Scientist: The target is the Escherichia coli HsdM family class I SAM-dependent methyltransferase: MNSNYMPFTQRDSLGRYYTKESISALLVSQMKAEKVNNIIDLASGEGSLTYAALDRWKNAEAYSLDIESRMSKKVCDNLTHIVTDALVHSFPEMLARHQGNFDVAVCNPPFTLPEWRDDYFKIISEIGADKYISVSKYVPAEIIFISQVIRFLKKGGEAGIILPDGIFTARKFIGLRRYLLNEHSITKVIELPRNIFKRTEAKTHILIFNKKNMPHHKIQLHCITK

The starting minibinder is: MRISDVAENLKKAENLEEAIQVMIRGFNSTLQFMADNQAEYQGKEFSVEDFSKGQREYLYESLEDEAIDVLEEKFSEEELEEIREEVLNQ

Structure prediction before any mutation:
């Protein structure tokens, strides 16, 4: 009958009931960045994470990307929304000139399996992850989005990303986990209750990490992704 | 992402035919979940029939990997190949 028929029966450690907005606020609250001039959201959807980030860092310039225009609020003076596909290597100059310079990235990527593009190998190789994971004909979208987040962040920049449980548990992602641990600085992994996103009963996590300034050829590891 | 807990259901399967049905249901649930996610992301229809053969094979292998400890405990490599064929050719 109403939207509360299947409410959370569990509370987080803070005793709260979860909504998309409350999870976005939680994610942003757990990030440590203080002096934030620019923010990117590579898969903004209706904008929940973008708006939570702007609420915390009120004077930052934010860029939100989505393949479709679906932001729920009017565009404000410090928010630029770009309708574009984030699963590409090359972006328009207005965005490309800022790559590698973002202080903060927030992302709730689509959990999809896109058709192969040569862009994916370029994106993954550019961040040095090709030495950890086998880039074959198929790459889940969330891995491509993690890679794009790293490409857009400045060194020392901070990311908050919502990811499916399999990223942290599945054998096929051992190489990705090694990459993140060796080349970057994971600060928090926060388990979310099931049913937090009404369209699925899937379990997700918040991953928070900082981009390290490490040459992508400094560590040579053999990746075992199958 | 999974909608069902395939590994737990496989532990209950008493024979190969029951395991095949568990894997069929898990695979079809996975396909529907991924199709719904794709449709939402692109803002237009996308159905399970729109996945290519290669995408289906990748998604099957992902499901299998998730349950591989139970599958290898209960079934031979020949039986695992039979499960794969039955699921992908259903």
């Amino acid at each position: 009958m109403n939207s509360n028929y299947m409410p959370f029966t569990q509370r987080d450690s803070l005793g709260r009931y979860y909504t998309k907005e409350s999870i976005s606020a939680l994610l942003v609250s757990q990030m440590k960045a203080e002096k934030v001039n620019n923010i990117i959201d590579l898969a903004s959807g209706e904008g929940s994470l973008t708006y939570a980030a702007l609420d915390r860092w009120k004077n930052a310039e934010a860029y939100s990307l989505d393949i479709e225009s679906r932001m729920s609020k009017k565009v404000c003076d410090n928010l630029t929304h770009i309708v574009t596909d984030a699963l590409v290597h090359s972006f328009p100059e207005m965005l490309a000139r800022h790559q590698g310079n973002f202080d903060v990235a927030v992302c709730n990527p689509p959990f999809t399996l896109p058709e192969w593009r040569d862009d994916y190998f370029k994106i993954i190789s550019e961040i040095g992850a090709d030495k950890y994971i086998s880039v074959s004909k198929y790459v889940p979208a969330e891995i491509i989005f993690i890679s794009q987040v790293i490409r857009f962040l400045k060194k020392g920049g901070e990311a908050g990303i919502i990811l499916p449980d399999g990223i942290f548990t599945a054998r096929k992602f051992i190489g990705l986990r090694r990459y993140l641990l060796n080349e970057h600085s994971i600060t928090k992994v926060i388990e979310l209750p099931r049913n937090i996103f009404k369209r699925t009963e899937a379990k997700t996590h918040i991953l928070i990490f900082n981009k390290k300034n490490m040459p992508h050829h400094k560590i040579q590891l053999h990746c075992i992704t199958k | 992402m999974r909608i069902s807990d395939v590994a737990e259901n496989l532990k209950k399967a008493e024979n190969l035919e029951e395991a095949i049905q568990v894997m069929i249901r898990g695979f079809n649930s996975t396909l529907q979940f991924m199709a719904d996610n794709q449709a939402e992301y692109q803002g237009k229809e996308f159905s399970v029939e729109d996945f290519s053969k290669g995408q289906r094979e990748y998604l099957y292998e992902s499901l299998e990997d998730e349950a591989i400890d139970v599958l290898e405990e209960k079934f031979s490599e020949e039986e695992l190949e039979e499960i794969r064929e039955e699921v992908l050719n259903q």

Colleague: All structures and mutation effects here are computed predictions, not measurements.

Scientist: The first design makes K12E and D36E in binder helices 1 and 2. K12 has no steady contact, and D36 grazes target R199. Is the pair harmful or helpful?

Colleague: Neither; it is predicted to be roughly neutral. E12 stays clear and E36 only brushes target T200, so both seem peripheral. The start remains the incumbent.

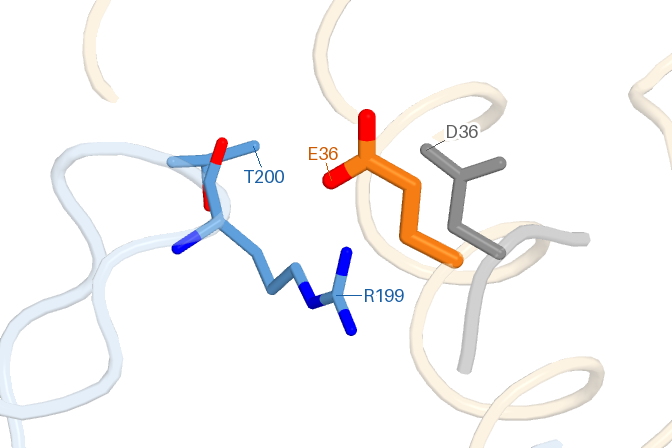
D36E with target R199 and T200; close-ups show old side chains gray, new ones orange and target residues blue. In every panel, a dashed line is a polar contact in that particular model; a bond that most other predictions lack is treated as absent in the text.

Scientist: Next come Y58G and L59F in helix 3. Y58 packs against target L113, Y138, P140 and K172, while L59 makes no lasting contact. Enhancing, neutral or detrimental?

Colleague: Strongly detrimental, as modelled. The binder shifts and F59 reaches target L113, but G58 scarcely touches the patch. Glycine probably leaves that largely nonpolar surface uncovered, and it also tends to loosen helices.

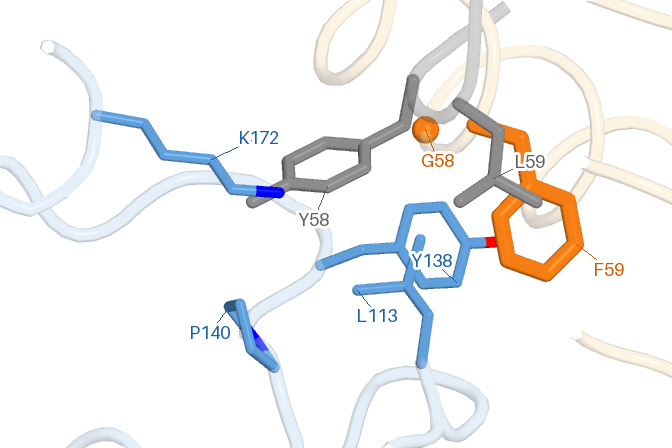
Y58G and L59F with target L113, Y138, P140 and K172.

Scientist: Take R2Y, Q38R, Q42L and Y58M. Besides Y58's packing, Q38 rests on target T112, Q42 skims target I67 and E68, and R2 is free. Should this bind worse than the incumbent?

Colleague: Yes, far worse by prediction. In a shifted pose, Y2 hydrogen-bonds to target E142 and R38 pairs with target E115, but M58 keeps only target Y138, and binder D69 loses its salt bridge to target R171. Flexible methionine may replace the ring poorly, though no mutation is isolated.

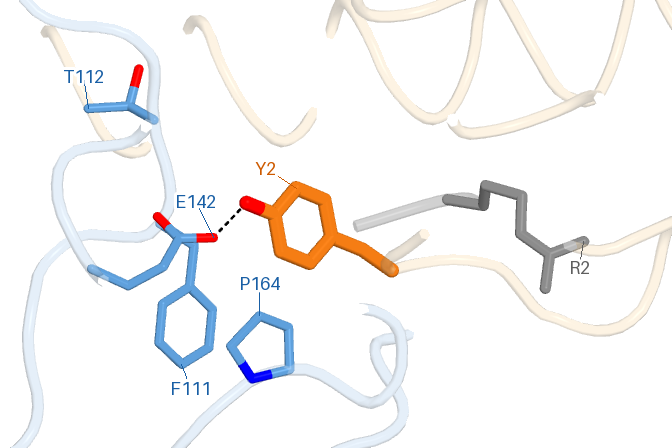
R2Y with target F111, T112, E142 and P164.

Scientist: What about M1A with Q42D? Terminal M1 lies against target F111 and P164, and Q42 makes only its glancing contacts. Is the effect positive, negative or null?

Colleague: The computed effect is null. A1 lets go and D42 just grazes target E68, while helix 3 gains contacts around target R171. M1's packing looks dispensable.

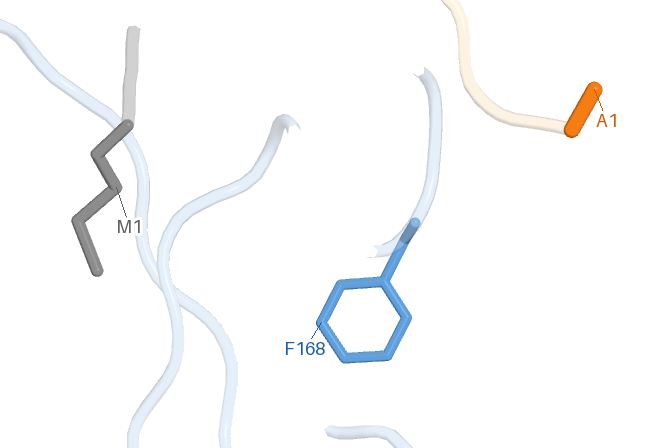
M1A with target F168, the old binder overlaid on the new pose.

Scientist: Now Y41V, Q42F, G54M and D65W. Y41 packs on target I67 and P110, and its backbone hydrogen-bonds to target R70. Q42 is marginal, G54 brushes target Y138, and D65 leans on target R171. Does binding go down?

Colleague: Yes, predicted binding falls sharply. No reliable placement emerges, so there are no new contacts to read. Losing the ring or crowding the interface with larger residues could each be responsible.

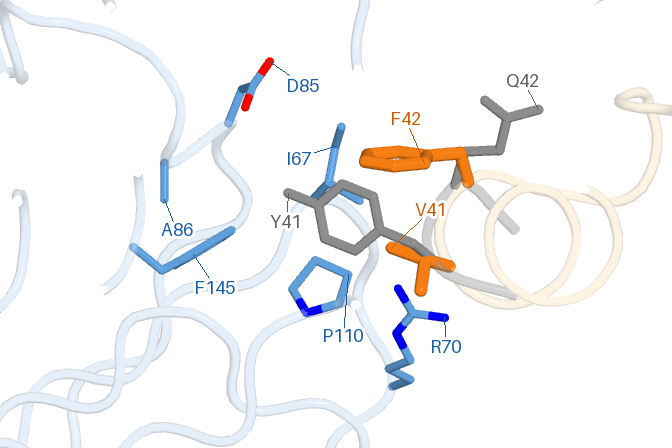
Y41V and Q42F overlaid on the earlier pose, with target I67, R70, P110 and neighbors.

Scientist: R2Y and S4E change helix 1 residues that have no steady target contact. Is this a weaker or stronger partner?

Colleague: Stronger, the prediction says, and it becomes the incumbent. The binder repositions, with Y2 against target R194. E4 forms a salt bridge with that arginine and hydrogen-bonds to the backbone of target K203, while binder E72 pairs with target R171. Acids plausibly suit these basic loops, though the two mutations share the credit.

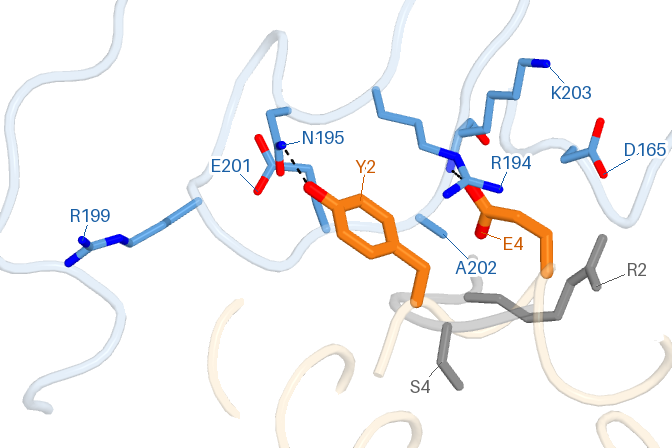
R2Y and S4E with target R194, K203 and neighbors, the old binder overlaid on the new pose.

Scientist: On that background, N9V and D36E replace two residues standing clear of the target. Do they harm or help the complex?

Colleague: Neither, as modelled. V9 stays clear and E36 only skims target T200, presumably too little to matter.

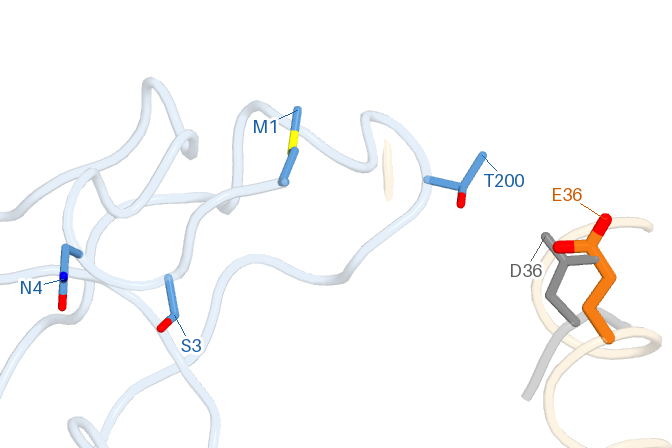
D36E with target M1, S3, N4 and T200.

Scientist: E45 and S47, in a binder loop, make no lasting contact. How would you classify E45D with S47T?

Colleague: Neutral in the prediction. Both mutations are conservative, and neither new residue engages the target.

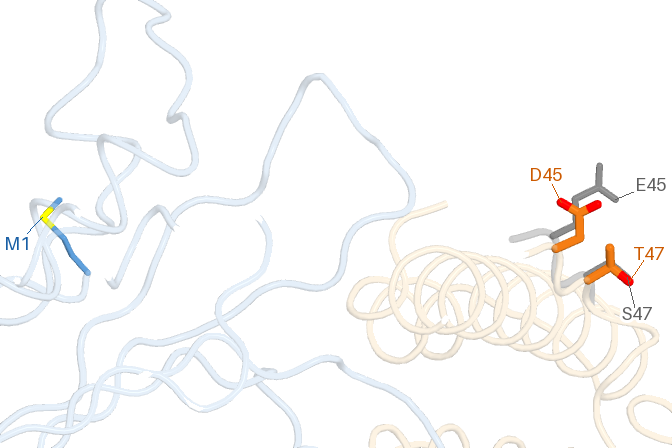
E45D and S47T with target M1.

Scientist: Consider E40P and D69E. E40's backbone hydrogen-bonds to target R70, and D69 has its salt bridge to target R171. Should we expect worse binding?

Colleague: No, it is expected to be about the same. The pose moves, P40 packs on target I67 and E68, and E69 barely reaches the arginine. New contacts from binder M1 and I3 may offset the losses.

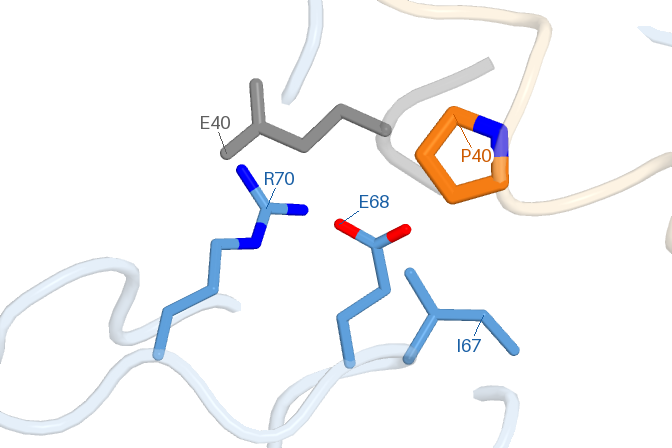
E40P with target I67, E68 and R70, the old binder overlaid on the new pose.

Scientist: Then E4V and Y58Q. E4 holds target R194 and K203, while Y58 covers its patch and hydrogen-bonds to target K172. Positive, negative or null for affinity?

Colleague: Very negative, by prediction. V4 cannot form the salt bridge, and Q58 keeps target L113 and Y138 but loses P140 and K172. Either could matter, although every replacement of Y58 so far covers less surface and accompanies a large drop.

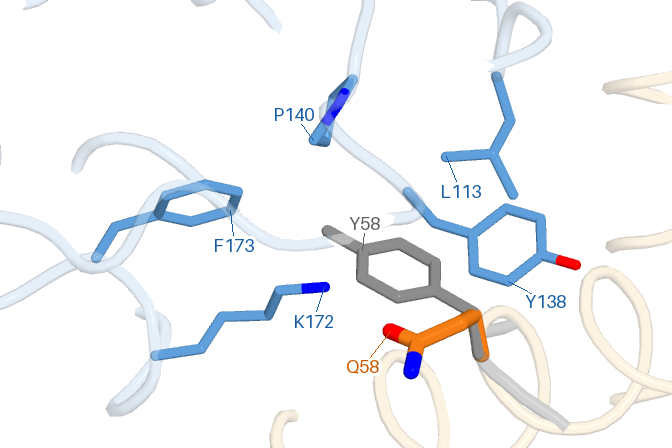
Y58Q with target L113, Y138, P140, K172 and F173.

Scientist: D36N changes a free residue, and E40K changes the one whose backbone bonds to target R70. Does binding drop?

Colleague: No, modelled binding stays level. N36 remains free, and K40 keeps the bond despite lying near the like charge of target K20. A backbone bond needs no particular side chain, which may explain the tolerance.

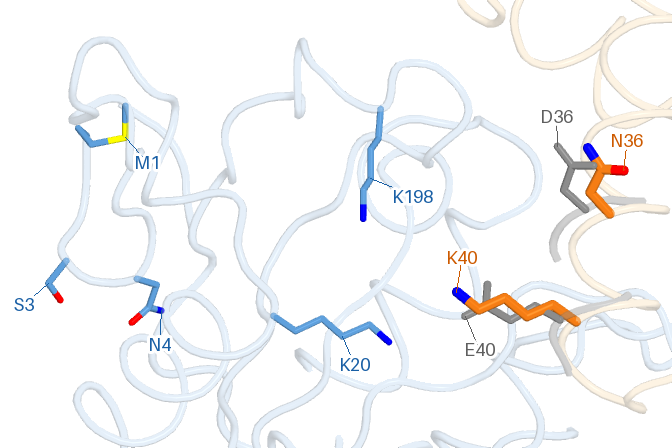
E40K and D36N with target M1, S3, N4, K20 and K198.

Scientist: Y41L and G54M replace the ring on target I67 and P110 and the glycine beside target Y138. Weaker or stronger?

Colleague: Much weaker, it is predicted, with no dependable pose. Leucine may not substitute for the ring, or methionine may not fit. Both designs with G54M also lose Y41, so the causes remain entangled.

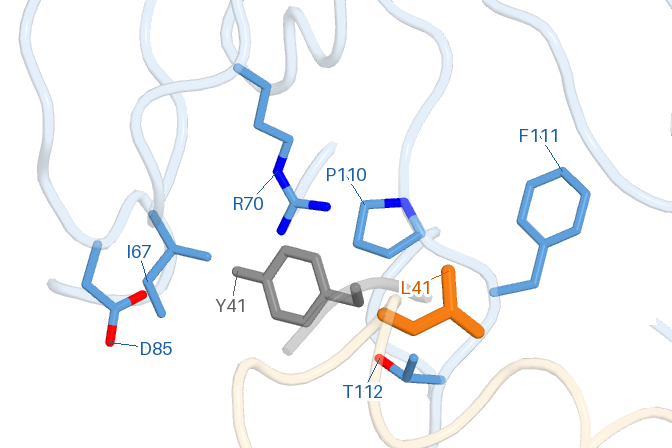
Y41L overlaid on the earlier pose, with target I67, R70, P110 and neighbors.

Scientist: What of E40F and Q42K? E40 has its backbone bond, and Q42 lightly touches target E68 and R70. Harmful or helpful?

Colleague: Harmful, as computed. F40 keeps the bond and packs on target R70, but K42 loses contact and binder Y41 loses its own bond to R70. The bulky ring or the added positive charge may disturb that edge.

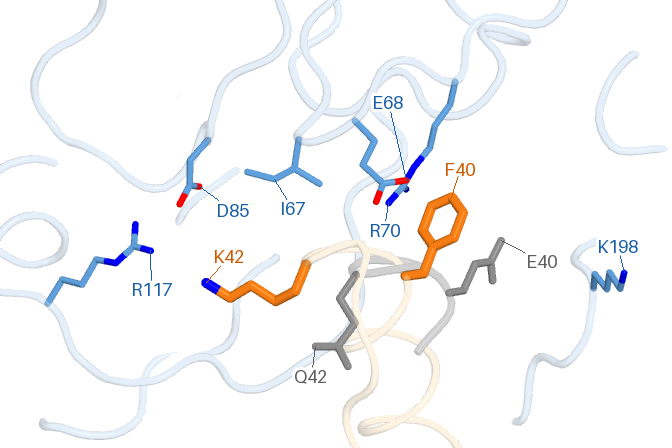
E40F and Q42K with target I67, E68, R70 and neighbors.

Scientist: D5 forms a salt bridge with target R194, and E72 with target R171. Are D5T and E72G enhancing, neutral or detrimental?

Colleague: The prediction is detrimental. Neither replacement holds a contact, and new ones from helix 2 apparently don't compensate. At least one of these charge pairs probably contributes.

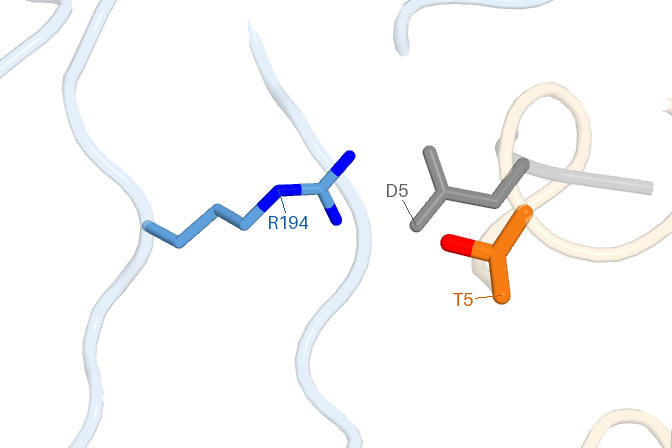
D5T with target R194.

Scientist: Next are T30Y, D36E, S47T and E66A. The first three sites are free, while E66, in helix 3, lies near target D165. Should this bind worse than the incumbent?

Colleague: No, it is predicted to bind better, and becomes the incumbent. None of the new residues steadily touches the target, so contacts explain little. E66A may relieve repulsion between two acids. D36E and S47T appeared in neutral designs, which points toward E66A or T30Y without separating them.

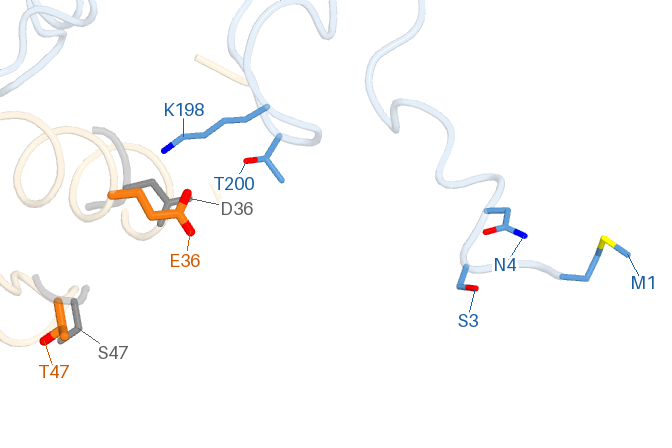
D36E and S47T with target M1, S3, N4, K198 and T200.

Scientist: Now E4D, F33M, Y41K and E72A. Here E4 packs on target K203 near D165, F33 on target E201 and A202, and Y41 on target I67 and P110. E72 pairs with target R171. Is the effect positive, negative or null?

Colleague: Strongly negative, as modelled. D4 loses its packing but stays near the target's acid, and A72 gives up the salt bridge. M33 lies on target T200 and A202, while K41 keeps target P110 and R70 but loses I67. The losses probably add up.

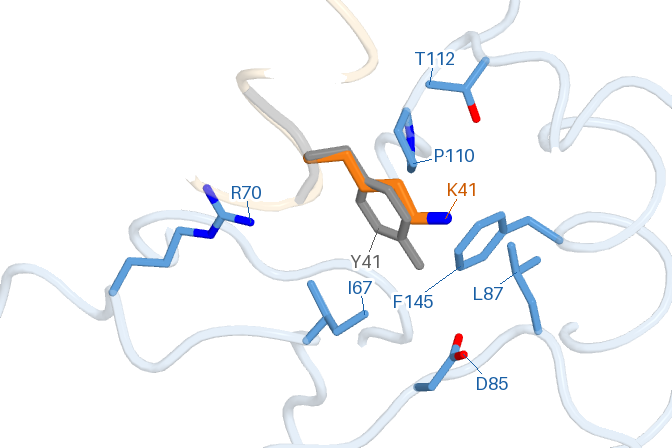
Y41K with target I67, R70, P110, T112 and neighbors.

Scientist: Which design is best overall?

Colleague: The one carrying R2Y, S4E, T30Y, D36E, S47T and E66A, confidently placed and predicted to bind far better than the start: MYIEDVAENLKKAENLEEAIQVMIRGFNSYLQFMAENQAEYQGKEFTVEDFSKGQREYLYESLEDAAIDVLEEKFSEEELEEIREEVLNQ

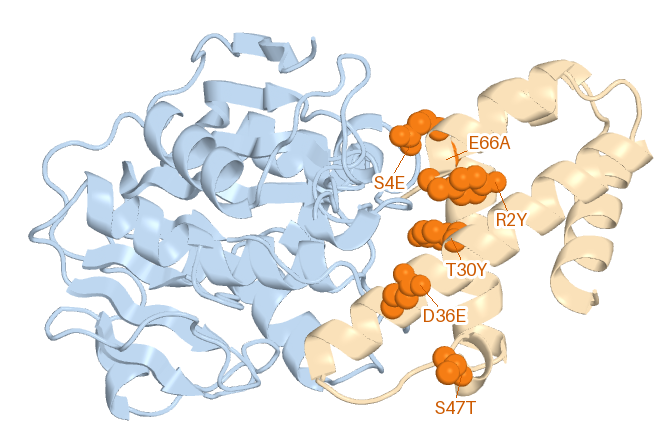
The final complex, with the target pale blue, the binder pale orange and changed side chains as orange spheres.

Scientist: So what does this target want from a binder?

Colleague: The predictions favor tyrosine at binder position 58, over target L113, Y138 and P140, and at 41, against target I67 and P110. Every design replacing either fares far worse, though always alongside other mutations. Binder F33, M34, N37, Q38 and Q55 add packing and hydrogen bonds, mostly along target F111 to L113.

Around that core, they favor acids facing basic loops: binder E4 and D5 toward target K203 and R194, and D65, D69 and E72 toward target R171. Placement matters, since an acid at binder 66 sits near target D165 and may be better removed. Positions 1, 36, 45 and 47 look tolerant. The predictions argue against giving up either central tyrosine or removing the D5 and E72 salt bridges together and, less certainly, against enlarging G54 or combining a ring at 40 with lysine at 42.